Designing a minibinder against a GspE N-terminal domain

The target is the type II secretion system protein GspE N-terminal domain-containing protein from Nitrospinaceae.

Target sequence: MNFGEYLVGRNIIREQDRVRALEIQKTDQVALGQLALQSGLIDNKQLFRILSRQRKPDEKEKSFGRLAVEMQYLNLEQVETLLERQTHTNRLLGEILVSQGMVPQMELIKALKHFRSQNKKD

Starting binder sequence: QKLKTVETTTVTLTIPGLSVEMKLLADKNGERYVASIKIRRRGITSNFTIDIDEEDFKYLKTRAGLRALAKEFAKNVKPGKDDDDDDEDDYQ

Structure prediction before any mutation:
């Protein structure tokens, strides 16, 4: 059970709040391709070629980073750096829930502590 | 460089604030396959001419997912910045 499901199960947020917050999280995520462009590691033509390759059925399950390396536009170290930057940029679900007024910050902290204690059982 | 076309597929995406036209072009010798993309956003037009390989071109020509591709590309690209043609690529 993930934290969002836990919050709904405890009636701390509604299911519609969980869905909305996940949509905001998804919309706010900075794509790896955007970071690669902003860093000057690829250009717009290379971006389009990677996205085009990703449309094919046998390539659609591959990540942007994997395709960029296979196509020799990025190396593994560059992808690892971009992934770390992406992680630092993207907000956690709890941060979004608080920012949207779906749960007070103190209630979120309390819920996190309880959720973590349940996962530490045994 | 002028592309002497033997076939063309055009996709147009228009939503509030964004217009994308993408043309898929192949030269008559079968040696060059190109996506020609025009993006208009906030009154600014950006044009791209992008060489793609034959297999990607053939798949895109089936039109599967082509509108999603155009939308995703336009979303990532900075408005008002045109790329030069392929002469800026130092082989990588």
């Amino acid at each position: 059970m993930n934290f969002g499901e836990y919050l709904v199960g405890r009636n701390i947020i509604r299911e519609q709040d969980r869905v909305r917050a996940l949509e905001i999280q998804k919309t706010d995520q900075v794509a790896l391709g955007q970071l690669a462009l902003q860093s000057g590691l690829i250009d717009n033509k290379q971006l389009f070629r990677i996205l085009s390759r990703q449309r094919k059925p046998d390539e659609k399950e591959k990540s942007f980073g994997r395709l960029a390396v296979e196509m020799q536009y990025l190396n593994l170290e560059q992808v690892e750096t971009l992934l770390e930057r992406q992680t630092h940029t993207n907000r956690l679900l709890g941060e979004i829930l608080v920012s949207q007024g779906m749960v007070p910050q103190m209630e979120l902290i309390k819920a996190l502590k309880h959720f973590r204690s349940q996962n530490k059982k045994d | 460089q002028k592309l002497k076309t033997v076939e063309t597929t055009t996709v147009t995406l228009t939503i509030p604030g964004l217009s994308v036209e993408m043309k898929l072009l192949a030269d008559k010798n079968g040696e060059r396959y190109v996506a020609s993309i025009k993006i208009r956003r906030r009154g600014i037009t950006s044009n791209f001419t992008i060489d793609i390989d034959e297999e990607d071109f053939k798949y895109l020509k089936t039109r599967a997912g082509l509108r999603a591709l155009a939308k995703e590309f336009a979303k990532n690209v900075k408005p008002g910045k045109d790329d030069d043609d392929d002469d800026e690529d130092d082989y990588q």

Nothing here is measured: all structures and effects on binding are computed predictions.

1. Q: What does E72Q do in the binder's second helix? A: It ranks better than the starting design. Glutamine still rests against target L51 but gives up glutamate's salt bridge to target R55. Elsewhere, binder N76 gains a hydrogen bond to the backbone of target G33 and binder F48 reaches target K45, while binder I52, D53 and D56 lose contacts. This mixed exchange offers no clear explanation. The variant becomes the parent sequence, on which the next round builds.

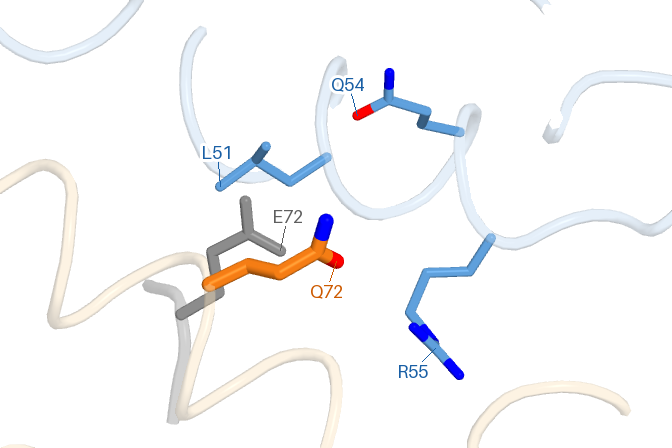
E72Q near target L51, Q54 and R55, with the old side chain gray, the new one orange and target residues blue. Here and below, any dashes link polar atoms that lie close in one sampled model; the text counts only contacts that most of the models share.

2. Q: How does F73L, in the same helix, fare? A: The substitution is predicted to weaken binding. Phenylalanine lies against target L47, F48 and L51, whereas leucine reaches only the two leucines. The larger ring probably fills this hydrophobic patch more completely. The parent sequence keeps F73.

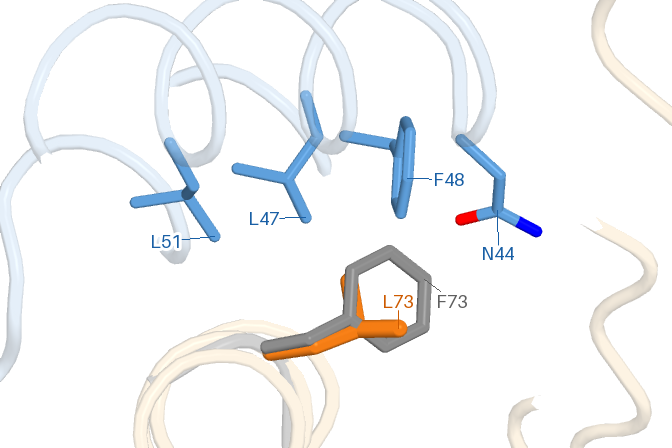
F73L beside target N44, L47, F48 and L51.

3. Q: What happens when D51N, E55D and Q72W come together? A: The variant ranks far worse. In the parent sequence, binder D51 makes a backbone hydrogen bond to target R49, E55 pairs with target K56, and Q72 touches target L51. The variant has no reliable modelled pose, so its contacts cannot reveal which substitution is responsible. All three are dropped.

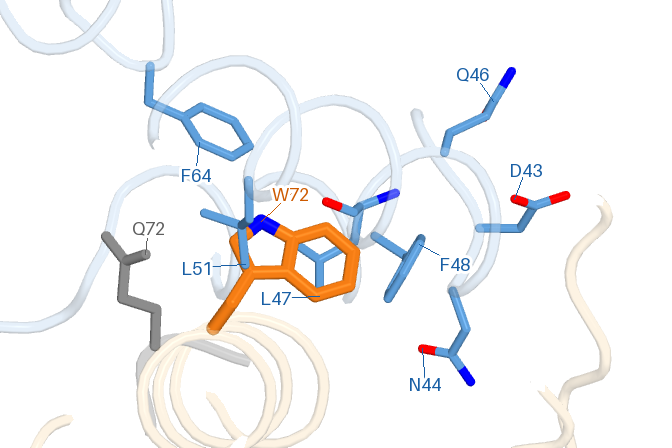
Q72W overlaid on the earlier design's pose, near target L47, F48, L51 and F64.

4. Q: What about Y59F in the first helix, L69F in the second and G80K in a loop? A: Predicted binding is much weaker. Binder F59 touches target R55 but loses tyrosine's hydrogen bond to that residue's backbone, along with contacts to target K56 and P57. Binder L69 spans target F48, L51, S52 and R55, while F69 meets only F48. The new lysine reaches target V30. A poor fit at 69 is plausible but not isolated, and the parent sequence stands.

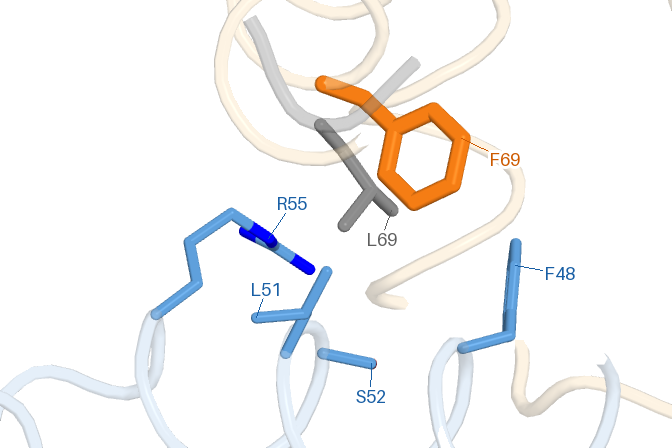
L69F with target F48, L51, S52 and R55.

5. Q: How does the binder respond to I50V in the fourth strand, L60F in the first helix and G65E in the second? A: It is predicted to bind more tightly. Valine preserves isoleucine's contacts with target K45, F48 and R49. Phenylalanine settles against target S52 and R55, which leucine only grazes. Glutamate supplies a negative charge that glycine lacks, forming a salt bridge with target R55, and binder Q72 gains a hydrogen bond to target Q54. Better enclosure of R55 may explain the gain, though no single substitution can be credited. All three enter the parent sequence.

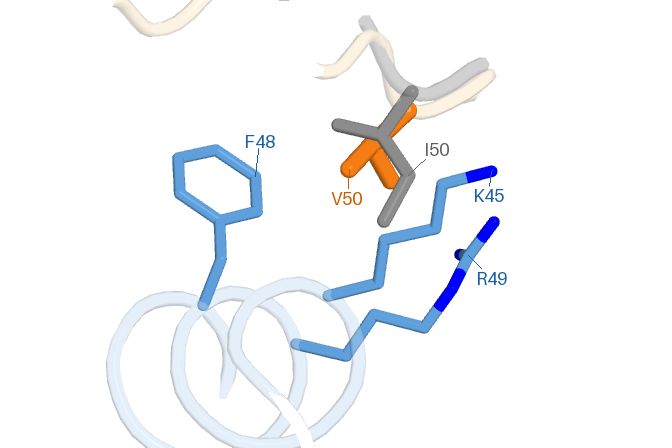
I50V next to target K45, F48 and R49.

6. Q: What follows from F48H, Y59L and N76A in the binder? A: The ranking hardly moves. Histidine keeps the fourth strand against target N44 and K45 and adds a hydrogen bond to N44. Leucine touches target R55 and K56 without tyrosine's hydrogen bond. Alanine stays close to target G33 and Q34 but cannot bond to their backbone as asparagine does. Gains and losses may cancel, or each may be small. None is retained.

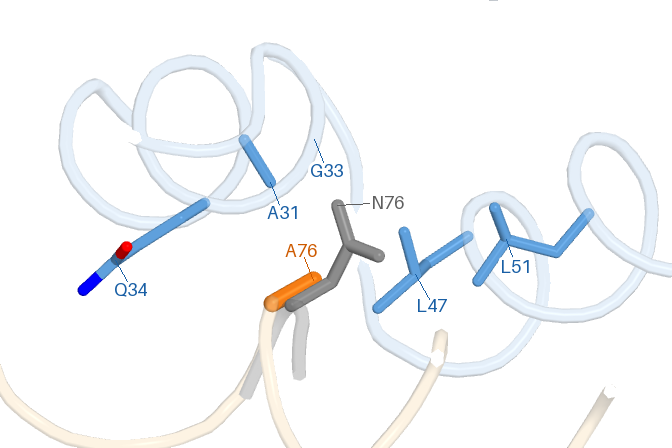
N76A among target A31, G33, Q34, L47 and L51.

7. Q: Does T9L, in the first strand, alter predicted binding? A: Not appreciably. Neither threonine nor leucine makes lasting contact with the target, so the added hydrophobic surface presumably finds no partner there. The parent sequence keeps T9.

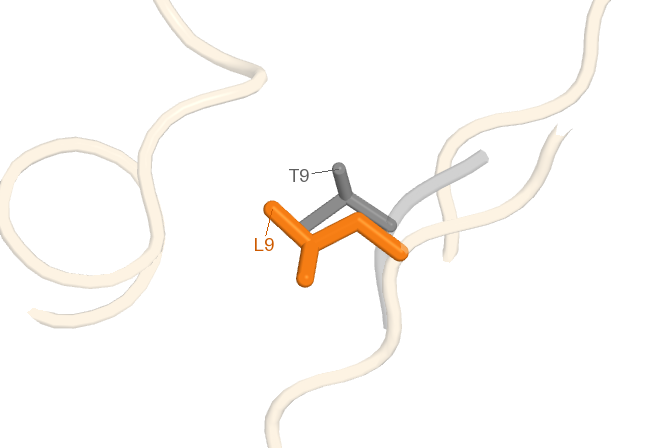
T9L, with no target residue close enough to draw.

8. Q: Where do I37V in the third strand, L69A and the loop substitution D83E leave the design? A: It ranks far worse. Valine still meets target F48, and binder position 83 stays clear of the target with either acid. Alanine at 69, however, gives up leucine's contacts with target F48, L51 and S52 and only brushes R55. That makes L69A the leading suspect, although this round alone cannot establish it. The set is discarded.

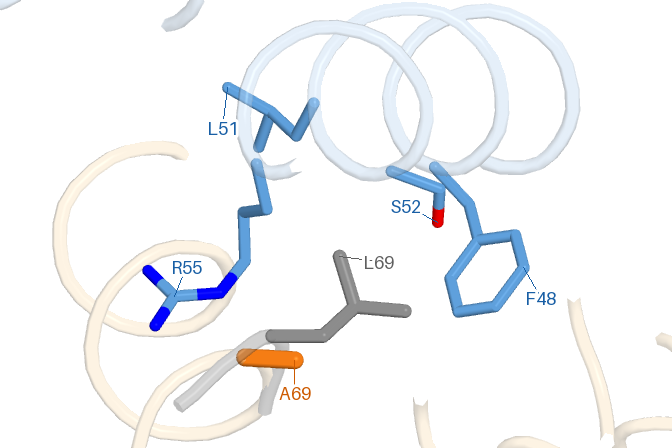
L69A facing target F48, L51, S52 and R55.

9. Q: What is the effect of D56F, in the first helix, with E65W and Q72T? A: Together they are predicted to weaken binding. Binder F56 finds target F48 and S52 but forfeits aspartate's salt bridge to target K56, and binder E55 loses its bridge too. W65 makes no steady contact in place of the bridge to target R55. T72 touches target L51 without bonding to Q54. New nonpolar contact apparently fails to repay the lost charge pairs, and the parent sequence is unchanged.

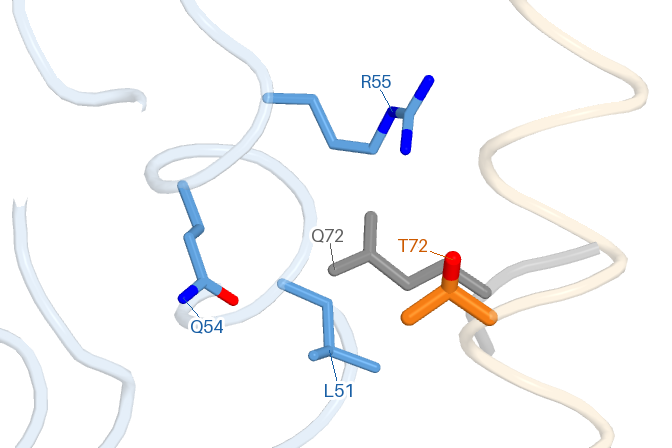
Q72T near target L51, Q54 and R55.

10. Q: What does Y59L do by itself? A: It ranks level with the parent sequence. Leucine lies along target R55 and K56, giving up tyrosine's contact with target P57 and its hydrogen bond to the R55 backbone. Binder Q72 also loses its bond to target Q54. Neither hydrogen bond therefore seems essential. Y59 stays.

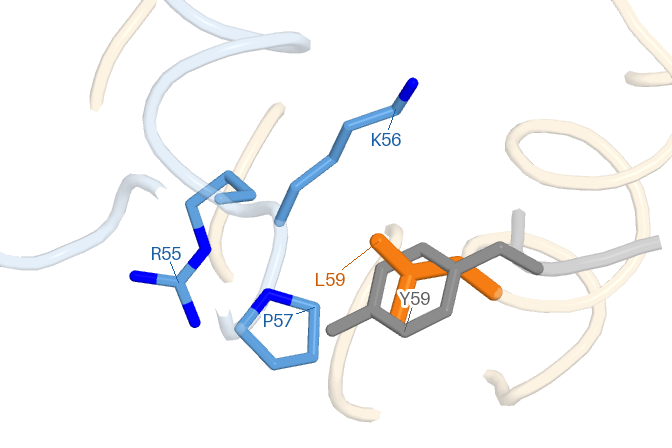
Y59L alongside target R55, K56 and P57.

11. Q: And D56E, which lengthens an acidic side chain? A: Predicted binding is about the same. Glutamate loses aspartate's salt bridge to target K56 and only skims target S52, while binder Y59 gains contact with target R55. The bridge may be dispensable because binder E55 also pairs with K56. The parent sequence retains D56.

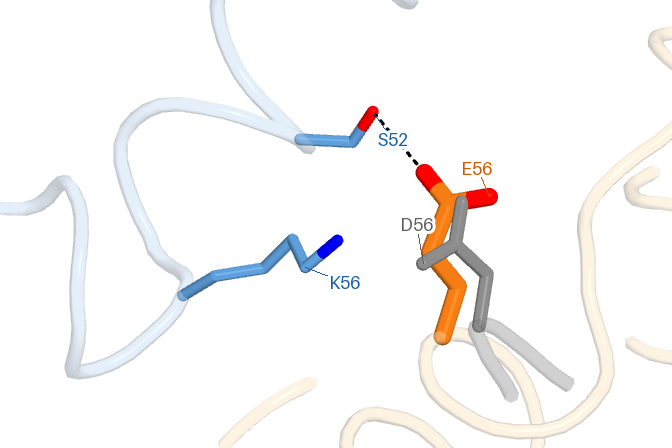
D56E with target S52 and K56.

12. Q: How does A35V, in the third strand, compare? A: There is no real change in rank. Both side chains touch target F48, suggesting room for either small hydrophobic residue. Binder N76 gains contact with target L51, and binder P79 a backbone hydrogen bond to target Q34, without evident benefit. A35 remains.

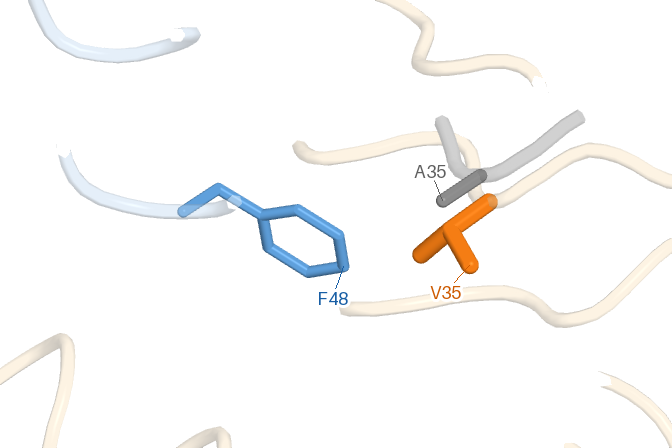
A35V beside target F48.

13. Q: What does L69A do by itself? A: The binder is predicted to bind far more weakly. Leucine's contacts with target F48, L51, S52 and R55 shrink to a glancing touch on R55, probably leaving a gap at the center of the interface. New contacts from binder Y59 and N76 do not compensate. This substitution alone could account for round 8, and L69 is kept.

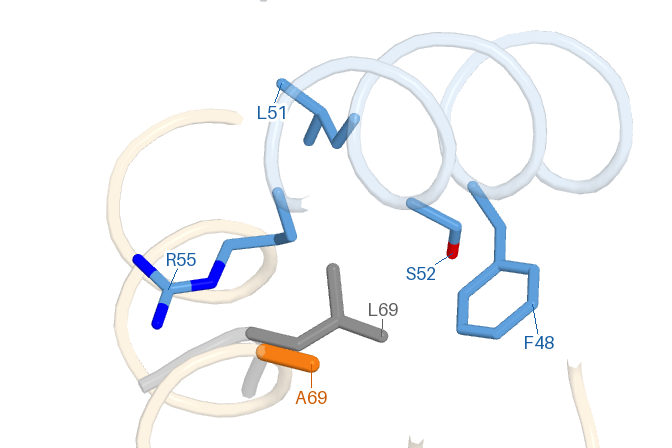
L69A and the surrounding target F48, L51, S52 and R55.

14. Q: What comes of D51N, Y59R and, in the third helix, D87A? A: The variant ranks about the same. Binder N51 makes a backbone hydrogen bond to target R49, which D51 now scarcely touches. Arginine lies against target R55 and K56 despite sharing their charge, and position 87 stays away from the target. Binder L69 loses contact with target R55, and Q72 its bond to target Q54. Position 59 again looks tolerant, and D51N seems an unlikely sole cause of round 3. Nothing is carried forward.

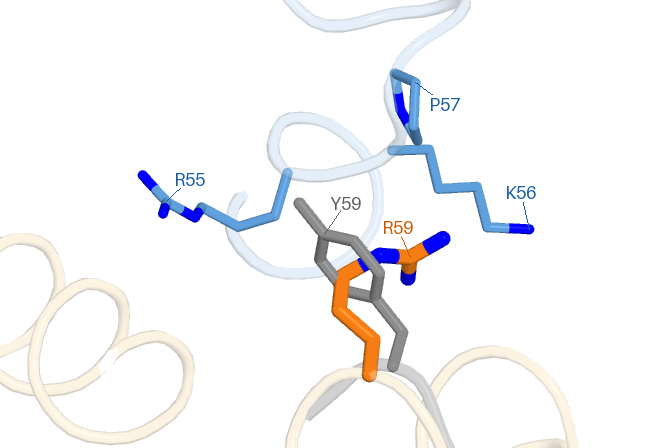
Y59R near target R55, K56 and P57.

15. Q: How do E55D, F73V and N76W fare as a group? A: Predicted binding weakens sharply. The shorter D55 no longer reaches target K56. V73 loses the ring's hold on target L47 and F48 and barely meets L51. W76 spreads over target A31, G33, L47, L51 and F64 but lacks asparagine's hydrogen bonds. The loss at 73 echoes round 2, though the other substitutions may contribute. The parent sequence stands.

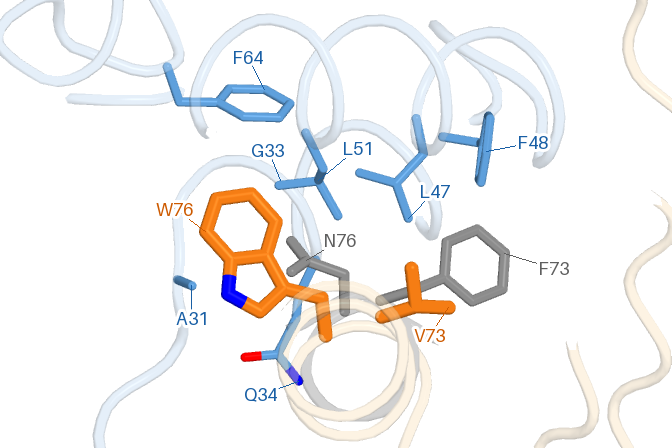
N76W and F73V with target A31, G33, Q34, L47, F48, L51 and F64.

16. Q: What is the result of F73E? A: It ranks far worse, and no dependable pose emerges. The parent's ring contacts target L47, F48 and L51. Placing a carboxylate against these nonpolar residues would strip away its water without offering a charge partner, a likely reason for the drop. F73 is retained.

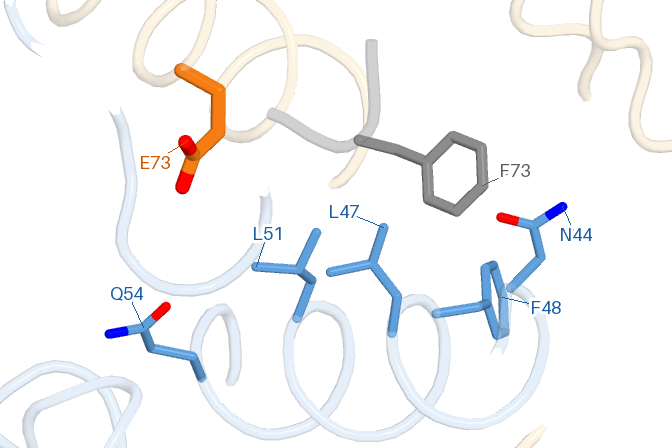
F73E overlaid on the earlier design's pose, near target N44, L47, F48, L51 and Q54.

17. Q: Does E21R, a charge reversal in the second strand, change the ranking? A: It leaves the ranking essentially where it is. Neither side chain contacts the target consistently, so this charge appears to matter little. The parent sequence keeps E21.

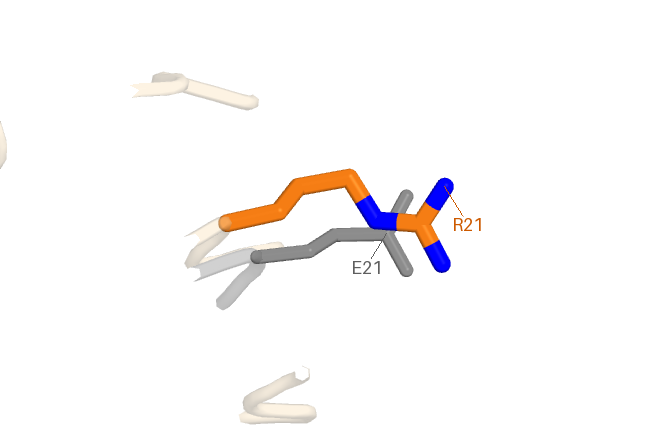
E21R, with no target residue within drawing range.

The best design is the parent sequence from round 5, carrying I50V, L60F, G65E and E72Q. It ranks far better than the start, and its interface is predicted with confidence.

Final binder sequence: QKLKTVETTTVTLTIPGLSVEMKLLADKNGERYVASIKIRRRGITSNFTVDIDEEDFKYFKTRAELRALAKQFAKNVKPGKDDDDDDEDDYQ

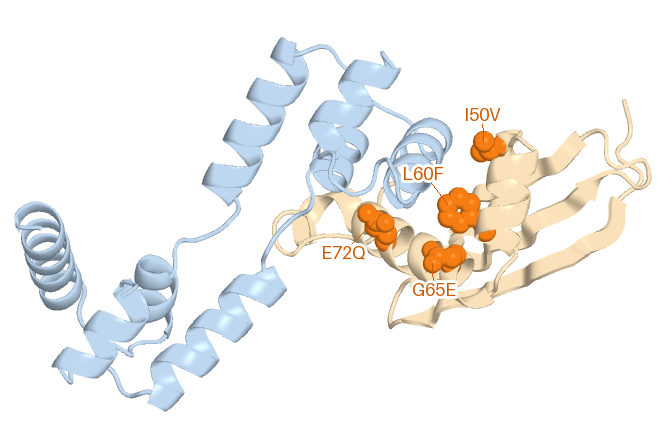
The final complex, with the target pale blue, the binder pale orange and side chains that differ from the start as orange spheres.

For this target, the predictions favor close hydrophobic packing around its L47, F48 and L51. Binder L69 and F73 carry that core, while binder M22, A35, I37 and V50 also surround target F48. Position 69 suits leucine: alanine is very costly, and phenylalanine loses contacts in the one combination tried. Position 73 suits phenylalanine over smaller or charged side chains.

Around the core, the predictions favor neutral glutamine over glutamate at binder position 72. They also favor acidic partners for the target's basic residues, with binder E65 at target R55 and binder E55 and D56 at target K56. Binder F60 adds packing against target S52 and R55, though its benefit and that of E65 appear only jointly with V50. Binder positions 9, 21, 35 and 59 tolerate some variation without predicted gain. Avoid shrinking L69 or F73, putting charge into the hydrophobic patch, or removing the salt bridges to target R55 and K56 all at once.